# Substitutions in an antibody Fv modelled against holo-[acyl-carrier-protein] synthase

The target is holo-[acyl-carrier-protein] synthase from Oscillospiraceae: MLRCGCDIIEIERIKKSMEDPRFLQRVFTAGERDYFTQKNSAPQTVAGVFAAKEALVKLVGTGFRGLSFTDIEVVHTPQGKPYYRLAPRAAARLGDYEQLDLSISHDTGRAMAVAVCL

The starting design is an antibody Fv: VH: QVQLVQSGAEVRKPGASVTVSCKTSGYTFTNFNMVWVRQAPGQGLEWMGVINPNNGKKYFAQKFKGRVTLTRDTSTSTVFMELSSLRSDDTAIYYCARGANPKYYRGKFSPLFFWGQGTLVTVSS VL: DIVMTQSPLSLPVTPGEAASISCRSSQSVVDSDGDTFLDWYLQKPGQSPQLLIYLLEYRHTGVPHRFSGSGSGTEFTLKISRVEAEDVGVYYCMQSLKGYTFGQGTKVEIK

Computed backbone of the complex, before any changes:
Amino acid sequence: MLRCGCDIIEIERIKKSMEDPRFLQRVFTAGERDYFTQKNSAPQTVAGVFAAKEALVKLVGTGFRGLSFTDIEVVHTPQGKPYYRLAPRAAARLGDYEQLDLSISHDTGRAMAVAVCL
Amino acid sequence: QVQLVQSGAEVRKPGASVTVSCKTSGYTFTNFNMVWVRQAPGQGLEWMGVINPNNGKKYFAQKFKGRVTLTRDTSTSTVFMELSSLRSDDTAIYYCARGANPKYYRGKFSPLFFWGQGTLVTVSS
Amino acid sequence: DIVMTQSPLSLPVTPGEAASISCRSSQSVVDSDGDTFLDWYLQKPGQSPQLLIYLLEYRHTGVPHRFSGSGSGTEFTLKISRVEAEDVGVYYCMQSLKGYTFGQGTKVEIK
């Protein structure tokens, strides 16, 4: 069954949140933080990954009880294409699925992500 | 509709080998691990091994290492389980079962969402 | 090897009543991230096993809500809130943290 979720976020809100290093530790995996470092911690990059986590939460539709944002990991191929990697408890919210796709985009003020599951 | 259709019942003598096939349909064959489980008459379930049909990577239960060979044919979307050096206590129903997509599922061993109909293998003289 | 032990092994039930099946593992089936790798399967007479509950508490698609799973670490319970005639069969717990290991099964049958 086709499912989708999307999220849009103001980059300035993320930039402000990044002033507190506990935000990065609480919300993002070590692998995601390493990726941010490679991208000079650009706020649009961080905002895009944050939006991707929110898009998946909306796709699941059952709320975030018992989950951490670190249970939803965004990984990038060497070519820069993002995809999800899920902890078992997060994957369980989807059930049996074959495909889980992700697209991230941003402009000067906002980042957005779309998640599609089939 | 996801389907796992297994080959028919087999009779073998001790010392022989048997191969059970599991033909799949209704999903992308290479995206999901395939697990083999057997059930001796009147007994419970016993895991034998698992194969990733995309890359051929395999894990086996310790009891079956050296006797079980798992292979796949991606052109026919079919997994094969061969059990060698058969003994009378290998008489059982053999099941294939499909797990989760390992690309998106972080656990090494997943729930078994779909099961084949089972194949009775009888080992007798 | 993780040993899975079920009780009871036989469970006669009256339709409409609740039923409870226990499963114990010889070591924790929780990984370092806190996921509990414990599933429940039902094998109805003459059929292949079918998944009921996975990862401790999540119902597989189409499984009635009268089935629920709970537990912690090494002790787990499958509950059937109101048993129906179609629920007869053998119930197996299974751990999937280190390979797959099934319990001995619990045969549920109507009195």
């Amino acid at each position: 069954m086709l499912r989708c979720g999307c999220d849009i976020i103001e980059i300035e809100r993320i930039k402000k949140s990044m002033e507190d290093p506990r935000f990065l530790q609480r919300v993002f995996t070590a692998g995601e933080r390493d990726y941010f470092t490679q991208k000079n911690s650009a706020p649009q990059t961080v905002a895009g990954v944050f939006a991707a986590k929110e898009a998946l939460v909306k796709l699941v539709g059952t709320g975030f009880r018992g989950l951490s944002f670190t249970d939803i990991e965004v990984v990038h191929t060497p070519q820069g294409k993002p995809y999800y990697r899920l902890a078992p408890r997060a994957a369980a919210r989807l059930g049996d699925y074959e495909q889980l796709d992700l697209s991230i985009s941003h402009d000067t003020g906002r980042a957005m992500a779309v998640a599609v599951c089939l | 509709q996801v389907q796992l259709v297994q080959s028919g019942a087999e009779v073998r003598k001790p010392g022989a080998s048997v191969t059970v096939s599991c033909k799949t349909s209704g999903y992308t064959f290479t995206n999901f691990n395939m697990v083999w489980v057997r059930q001796a008459p009147g007994q419970g379930l016993e895991w034998m091994g698992v194969i990733n049909p995309n890359n051929g990577k395999k894990y086996f239960a310790q009891k079956f290492k050296g006797r079980v060979t798992l292979t796949r044919d991606t052109s026919t979307s079919t997994v094969f389980m061969e059990l060698s050096s058969l003994r009378s206590d290998d008489t059982a129903i053999y099941y294939c079962a499909r797990g989760a997509n390992p690309k998106y599922y972080r656990g090494k061993f997943s729930p078994l969402f779909f099961w084949g109909q089972g194949t009775l293998v009888t080992v007798s003289s | 090897d993780i040993v899975m032990t079920q009780s009871p092994l036989s469970l006669p039930v009256t339709p409409g009543e609740a039923a409870s099946i226990s499963c114990r593992s010889s070591q924790s089936v929780v990984d370092s991230d806190g996921d509990t790798f414990l599933d429940w399967y039902l094998q109805k007479p003459g059929q292949s096993p079918q998944l009921l509950i996975y990862l401790l508490e999540y119902r597989h698609t189409g499984v009635p809500h009268r089935f629920s799973g709970s537990g912690s670490g090494t002790e787990f319970t499958l509950k059937i809130s109101r048993v129906e005639a179609e629920d007869v069969g053998v119930y197996y717990c299974m751990q999937s943290l280190k390979g797959y290991t099934f319990g001995q099964g619990t045969k549920v049958e109507i009195k």

Numbering is sequential along each chain and follows no antibody scheme. Binder residues are marked VH or VL, and residues without a chain label belong to the target. Structures and outcomes alike are model predictions, which experiments might not reproduce.

The site centres on a target helix bearing Pro88, Arg89, Ala91 and Ala92, flanked by a strand containing Leu86 and a loop leading through Asp96 towards Glu98. In the starting model, VL covers the helix, with VL Asp35 forming a salt bridge to Arg89. CDR-H3 spans the strand and loop, while CDR-H1 meets Glu98. Each step modifies the parent sequence, meaning the best design up to that point.

(1) VH Phe113Leu, in CDR-H3, is predicted to be deleterious. The phenylalanine rests against Asp96, whereas the variant cannot be placed on the target with confidence. Leucine preserves hydrophobicity but lacks the flat aromatic face, which may matter in this starting interface. The parent sequence is retained.

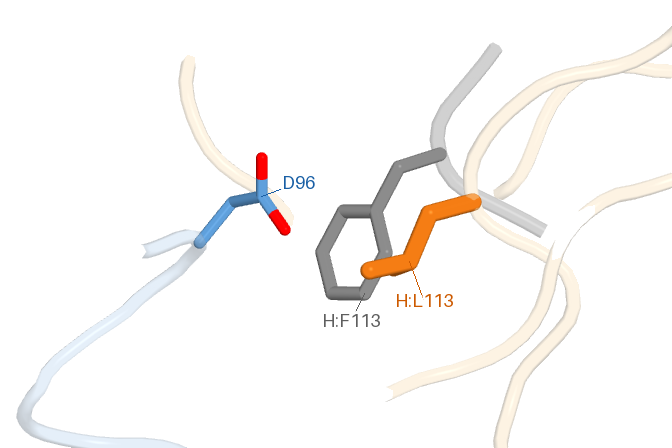
VH Phe113Leu beside target Asp96, with the old side chain in gray, the new one in orange and target residues in blue. The close-ups each come from a single predicted structure, whose polar contacts are dashed; some don't hold up in repeat predictions, and the text doesn't count them.

(2) VH Phe32Ser, VH Tyr105Trp and VL Leu55Val together rank lower. In the parent, VH Phe32 of CDR-H1 lies against Glu98, VH Tyr105 of CDR-H3 covers Pro88 and Ala91, and VL Leu55 of CDR-L2 also meets Pro88. The variant has no reliable binding geometry and is discarded. Resizing these side chains plausibly disturbs the fit, although their effects cannot be separated.

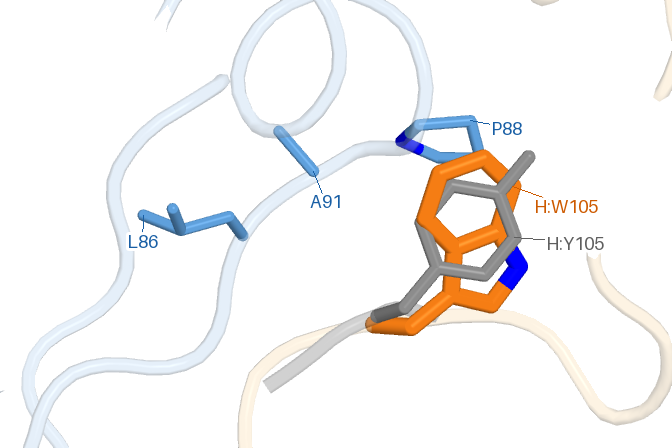
VH Tyr105Trp with target Leu86, Pro88 and Ala91.

(3) VH Asn31Pro, in CDR-H1, comes out behind in the prediction and is dropped. The asparagine only grazes Glu98, so direct contact hardly explains why the variant's placement becomes uncertain. Proline restricts the backbone and removes its amide hydrogen, and may therefore distort the loop.

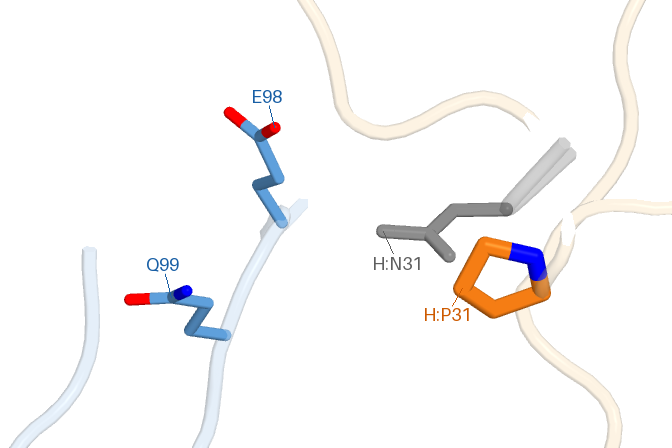
VH Asn31Pro near target Glu98 and Gln99.

(4) The variant combining VH Phe32Trp, VH Tyr105Lys and VH Gly107Arg is predicted to bind far worse. It enlarges the ring beside Glu98, replaces the aromatic cover of Pro88 and Ala91 with a charged chain, and adds bulk where a CDR-H3 glycine skims Pro88. Crowding or lost packing could be responsible, but no dependable complex emerges to distinguish them. The starting design remains the parent.

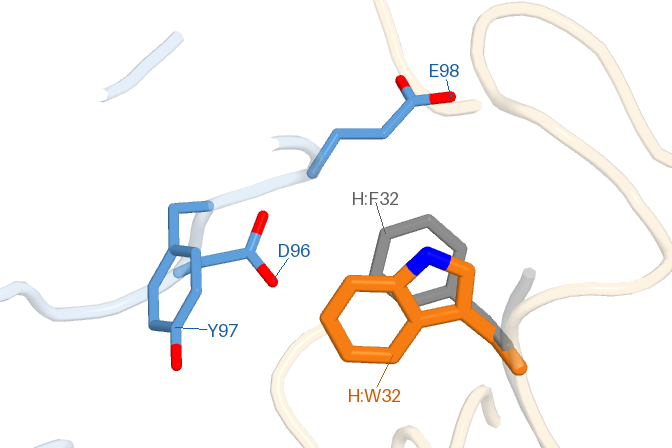
VH Phe32Trp with target Asp96, Tyr97 and Glu98, the variant superimposed on the earlier design's pose.

(5) With VH Ala100Lys, in CDR-H3, the modelled interface improves. Alanine makes no persistent contact, whereas lysine reaches Ala91 and hydrogen-bonds to the backbone of Gly95. VH Phe114 also settles against Asp96. The gain probably reflects reach, since lysine offers a long aliphatic stem for packing and a terminal donor suited to a backbone carbonyl. The substitution is carried forward.

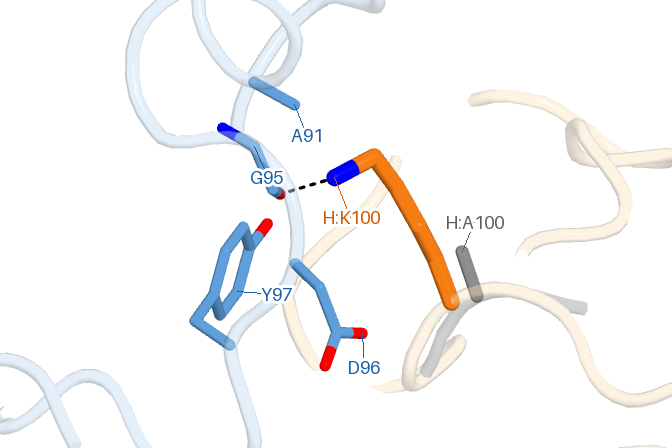
VH Ala100Lys with target Ala91, Gly95, Asp96 and Tyr97.

(6) VH Pro102Thr, VH Tyr104Asn and VH Gly107Ser, all in CDR-H3, jointly rank higher and enter the parent sequence. VH Tyr104 lies against Tyr97, Gln99 and Leu100. The asparagine retains the Leu100 contact and a main-chain hydrogen bond with Leu86, and adds a hydrogen bond to the Tyr84 backbone. VH position 102 still lacks steady contact, and VH position 107 stays marginal to Pro88. Elsewhere, VH Lys100 shifts its packing from Ala91 to Tyr97, and VH Thr28 and VH Asn31 lose hydrogen bonds to Glu98. The new bond to the strand is a plausible source of the gain, though this step does not isolate it.

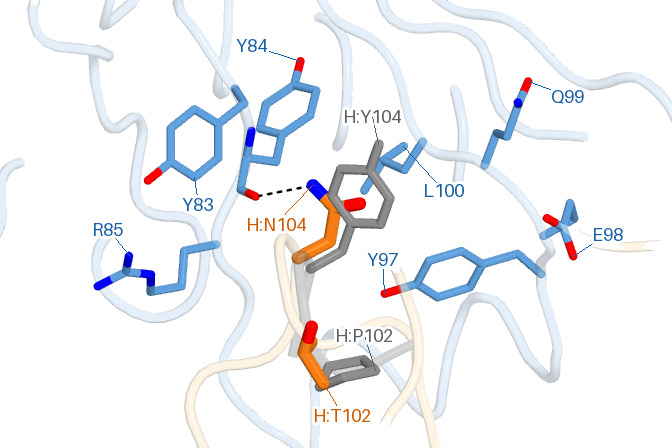
VH Tyr104Asn and VH Pro102Thr with target Tyr83 to Arg85 and Tyr97 to Leu100.

(7) VL Leu97Phe, in CDR-L3, is predicted to be neutral. Neither side chain engages the target consistently, so the ring presumably has nothing to pack against. VH Arg106 gains contact with Arg85 without evident benefit, and the parent is unchanged.

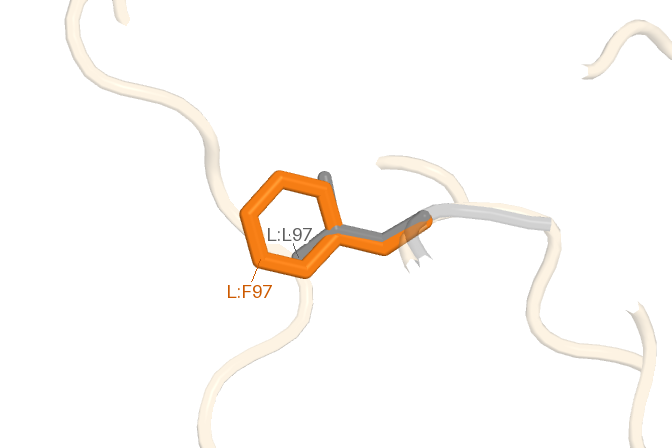
VL Leu97Phe, with no target residue near enough to be drawn.

(8) VH Asn101Leu, in CDR-H3, ranks about level with the parent and is not adopted. A hydrogen bond to the Glu98 backbone gives way to packing against Tyr97 and Glu98, suggesting that polar and nonpolar contacts are of similar value here.

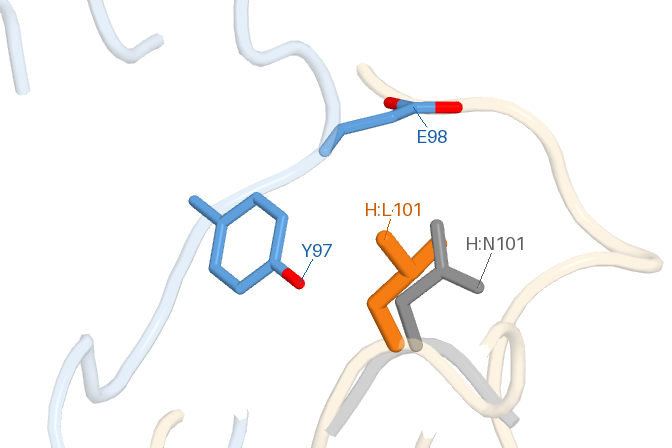
VH Asn101Leu with target Tyr97 and Glu98, the old binder superimposed on the new pose.

(9) VH Gly26Ser, in CDR-H1, leaves the prediction essentially unchanged. Glycine only brushes Glu98 and serine holds no lasting contact, as befits a peripheral position. The parent keeps glycine.

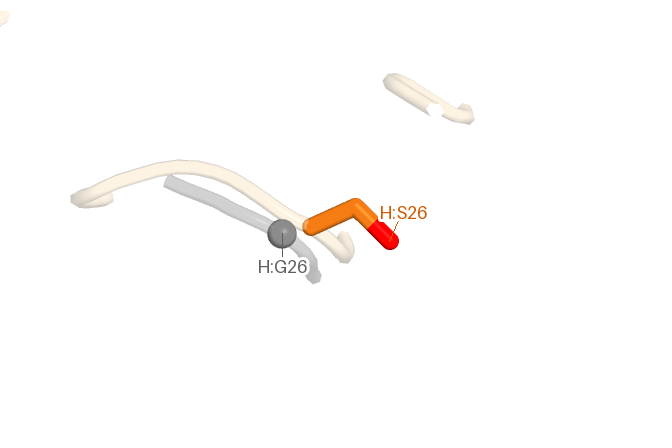
VH Gly26Ser, with no target residue within drawing distance.

(10) VL His60Arg, in CDR-L2, comes out ahead in the prediction and is kept. Like histidine, the arginine makes only glancing contact with Asp96. However, VL Tyr54 and the backbone of VL Thr61 gain hydrogen bonds to that aspartate, while VH Phe32 and VH Asn101 lose contacts with Glu98. A positive charge near the carboxylate may be favorable, but the arginine's own contacts do not explain the result.

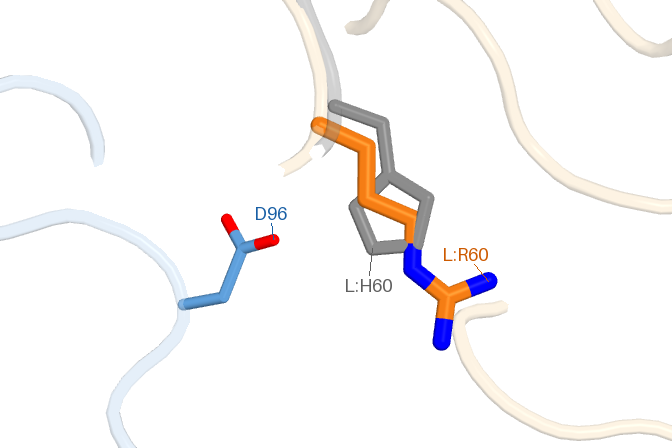
VL His60Arg beside target Asp96.

(11) VL Tyr54Trp, in the framework next to CDR-L2, is predicted to be beneficial. Tyrosine contacts Ala92 and hydrogen-bonds to Asp96. Tryptophan gives up that bond but covers both Ala91 and Ala92, and VL Arg60 now forms a salt bridge with Asp96. The small alanine side chains probably offer a surface suited to the broad indole, and the new ion pair may also contribute. This variant becomes the parent sequence.

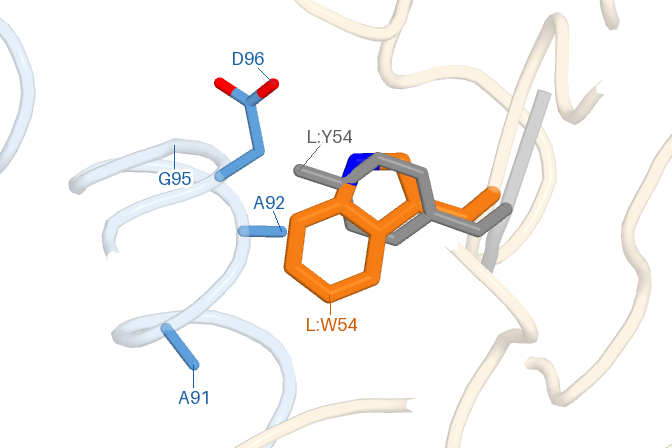
VL Tyr54Trp with target Ala91, Ala92, Gly95 and Asp96.

(12) With VH Phe32Leu, the modelled interface deteriorates. By now the phenylalanine scarcely reaches Glu98. Leucine has no stable target contact, and VH Val2 comes to lie against Glu98. These small differences explain little, although the ring might help to support the neighbouring binder loops. Phenylalanine is retained.

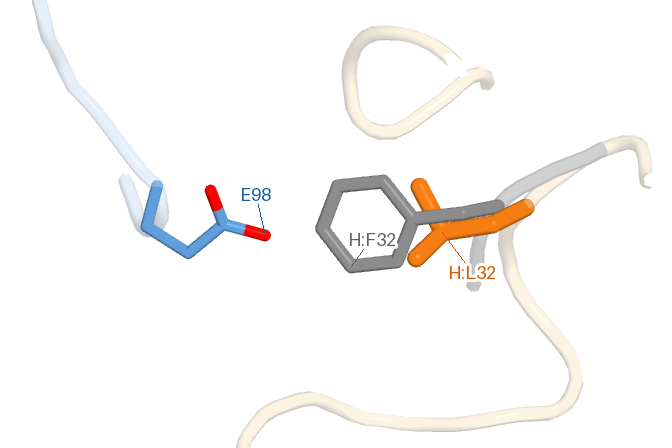
VH Phe32Leu near target Glu98.

(13) VL Thr61Arg, in CDR-L2, is predicted to be neutral and is set aside. Threonine both lies against Asp96 and hydrogen-bonds to it, whereas arginine keeps only the packing. No salt bridge forms, illustrating that a basic residue beside an acidic one does not necessarily pair with it.

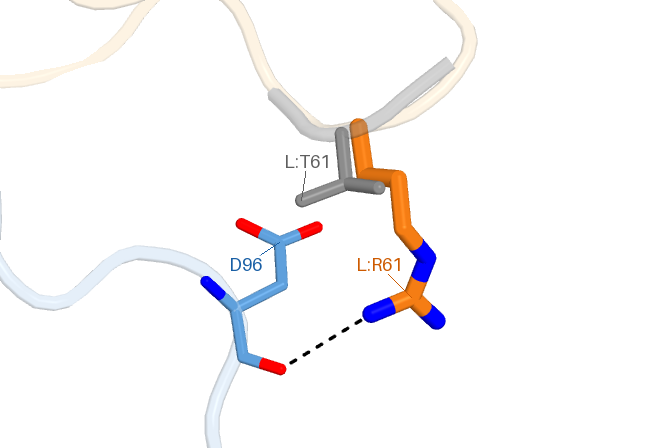
VL Thr61Arg beside target Asp96.

(14) VL Arg60Phe ranks far lower. Phenylalanine loses the salt bridge to Asp96 and finds no steady replacement. The hydrogen bond from VL Thr61 to Asp96 also disappears, as do the salt bridges from VH Arg98 to Glu98 and from VH Arg106 to Glu73. Renewed contacts of VH Thr28 and VH Phe32 with Glu98 do not compensate. The arginine, which is retained, thus appears to stabilize a polar network involving both chains.

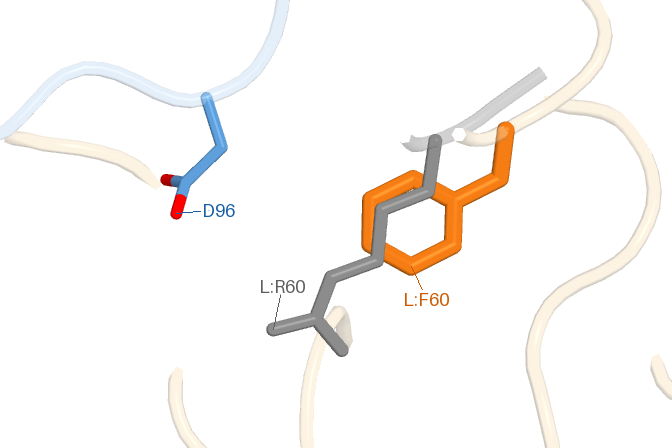
VL Arg60Phe beside target Asp96.

(15) VH Phe114Ile, VL Asp33Glu and VL Thr61Ile together come out about even in the prediction. The first removes a faint CDR-H3 contact with Glu98. The second preserves a CDR-L1 backbone hydrogen bond to Arg89, and the third still rests on Asp96 but no longer hydrogen-bonds to it. As in step 13, that bond seems dispensable. None is carried forward.

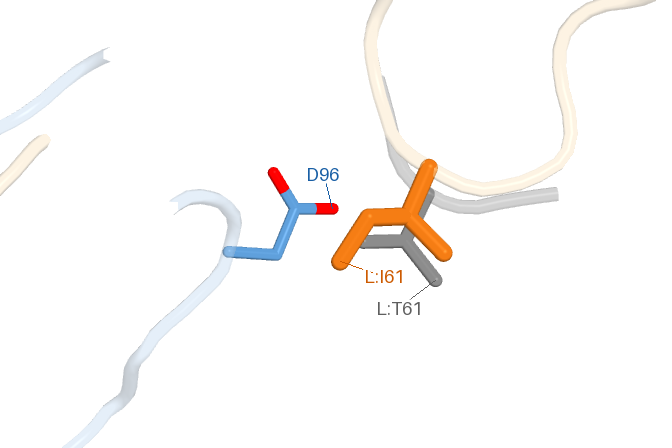
VL Thr61Ile beside target Asp96.

(16) VH Ser107Ala, VH Phe113His and VL Asp33Ser are jointly predicted to be neutral, leaving the parent in place. VH position 107 remains at the fringe of Pro88, and histidine touches Asp96 more lightly than phenylalanine does. VL Ser33 keeps the bond to Arg89, understandably for a contact made through the backbone. The contrast with step 1 could reflect histidine's planar ring, the accompanying substitutions or the altered parent.

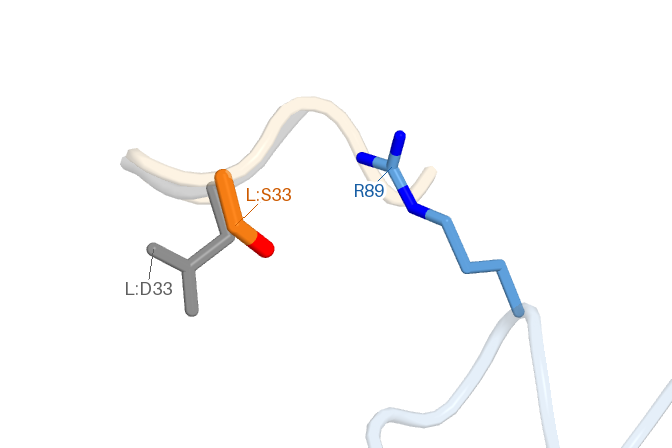
VL Asp33Ser beside target Arg89.

(17) The VH Asn104Ile variant is predicted to bind worse and is not kept. Isoleucine preserves the main-chain bond with Leu86 and lies against Leu86, Gln99 and Leu100, but the hydrogen bond to Tyr84 is lost. VH Lys100 also leaves Tyr97, while VH Phe32 and VH Arg106 gain packing on Glu98 and Leu86, respectively. Taken with step 6, this suggests that a short polar side chain bonded to the strand is worth more here than extra nonpolar contact.

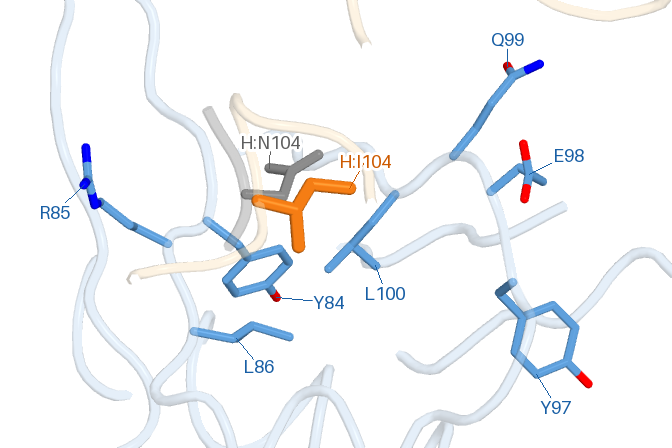
VH Asn104Ile with target Tyr84 to Leu86 and Tyr97 to Leu100.

The best design overall is that of step 11, which ranks far higher than the start and has a confidently predicted interface. It carries VH Ala100Lys, VH Pro102Thr, VH Tyr104Asn, VH Gly107Ser, VL Tyr54Trp and VL His60Arg.

Its sequence is: VH: QVQLVQSGAEVRKPGASVTVSCKTSGYTFTNFNMVWVRQAPGQGLEWMGVINPNNGKKYFAQKFKGRVTLTRDTSTSTVFMELSSLRSDDTAIYYCARGKNTKNYRSKFSPLFFWGQGTLVTVSS VL: DIVMTQSPLSLPVTPGEAASISCRSSQSVVDSDGDTFLDWYLQKPGQSPQLLIWLLEYRRTGVPHRFSGSGSGTEFTLKISRVEAEDVGVYYCMQSLKGYTFGQGTKVEIK

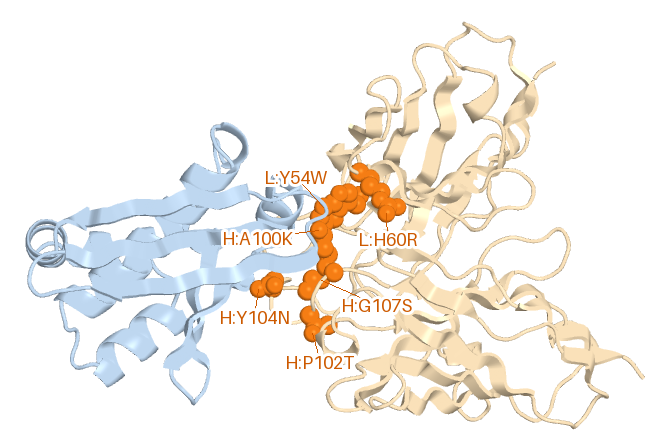
The whole final complex, with the target in pale blue, the binder in pale orange and side chains that differ from the start as orange spheres.

The predictions favor a binder whose CDR-H3 hydrogen-bonds to exposed target backbone, using a long donor at VH Lys100 for Gly95 and a short amide at VH Asn104 for Tyr84, alongside main-chain pairing with Leu86. Over the helix they favor a broad aromatic, VL Trp54, against Ala91 and Ala92. VH Tyr105, VL Phe37 and VL Leu55 surround Pro88, although their individual contributions are not isolated. Among the charged residues, VL Arg60 opposite Asp96 has the clearest support. The pairs of VH Arg98 with Glu98, VH Arg106 with Glu73 and VL Asp35 with Arg89 appear in the model but are not tested directly.

The same predictions disfavor a hydrophobic replacement for VL Arg60 or VH Asn104, proline at VH position 31, and leucine at VH position 32 or, at least in the starting design, VH position 113. Combined changes involving VH Phe32 and VH Tyr105 also fare poorly. VH positions 26 and 101 and VL positions 33, 61 and 97 tolerate the substitutions tried, with no predicted gain in binding.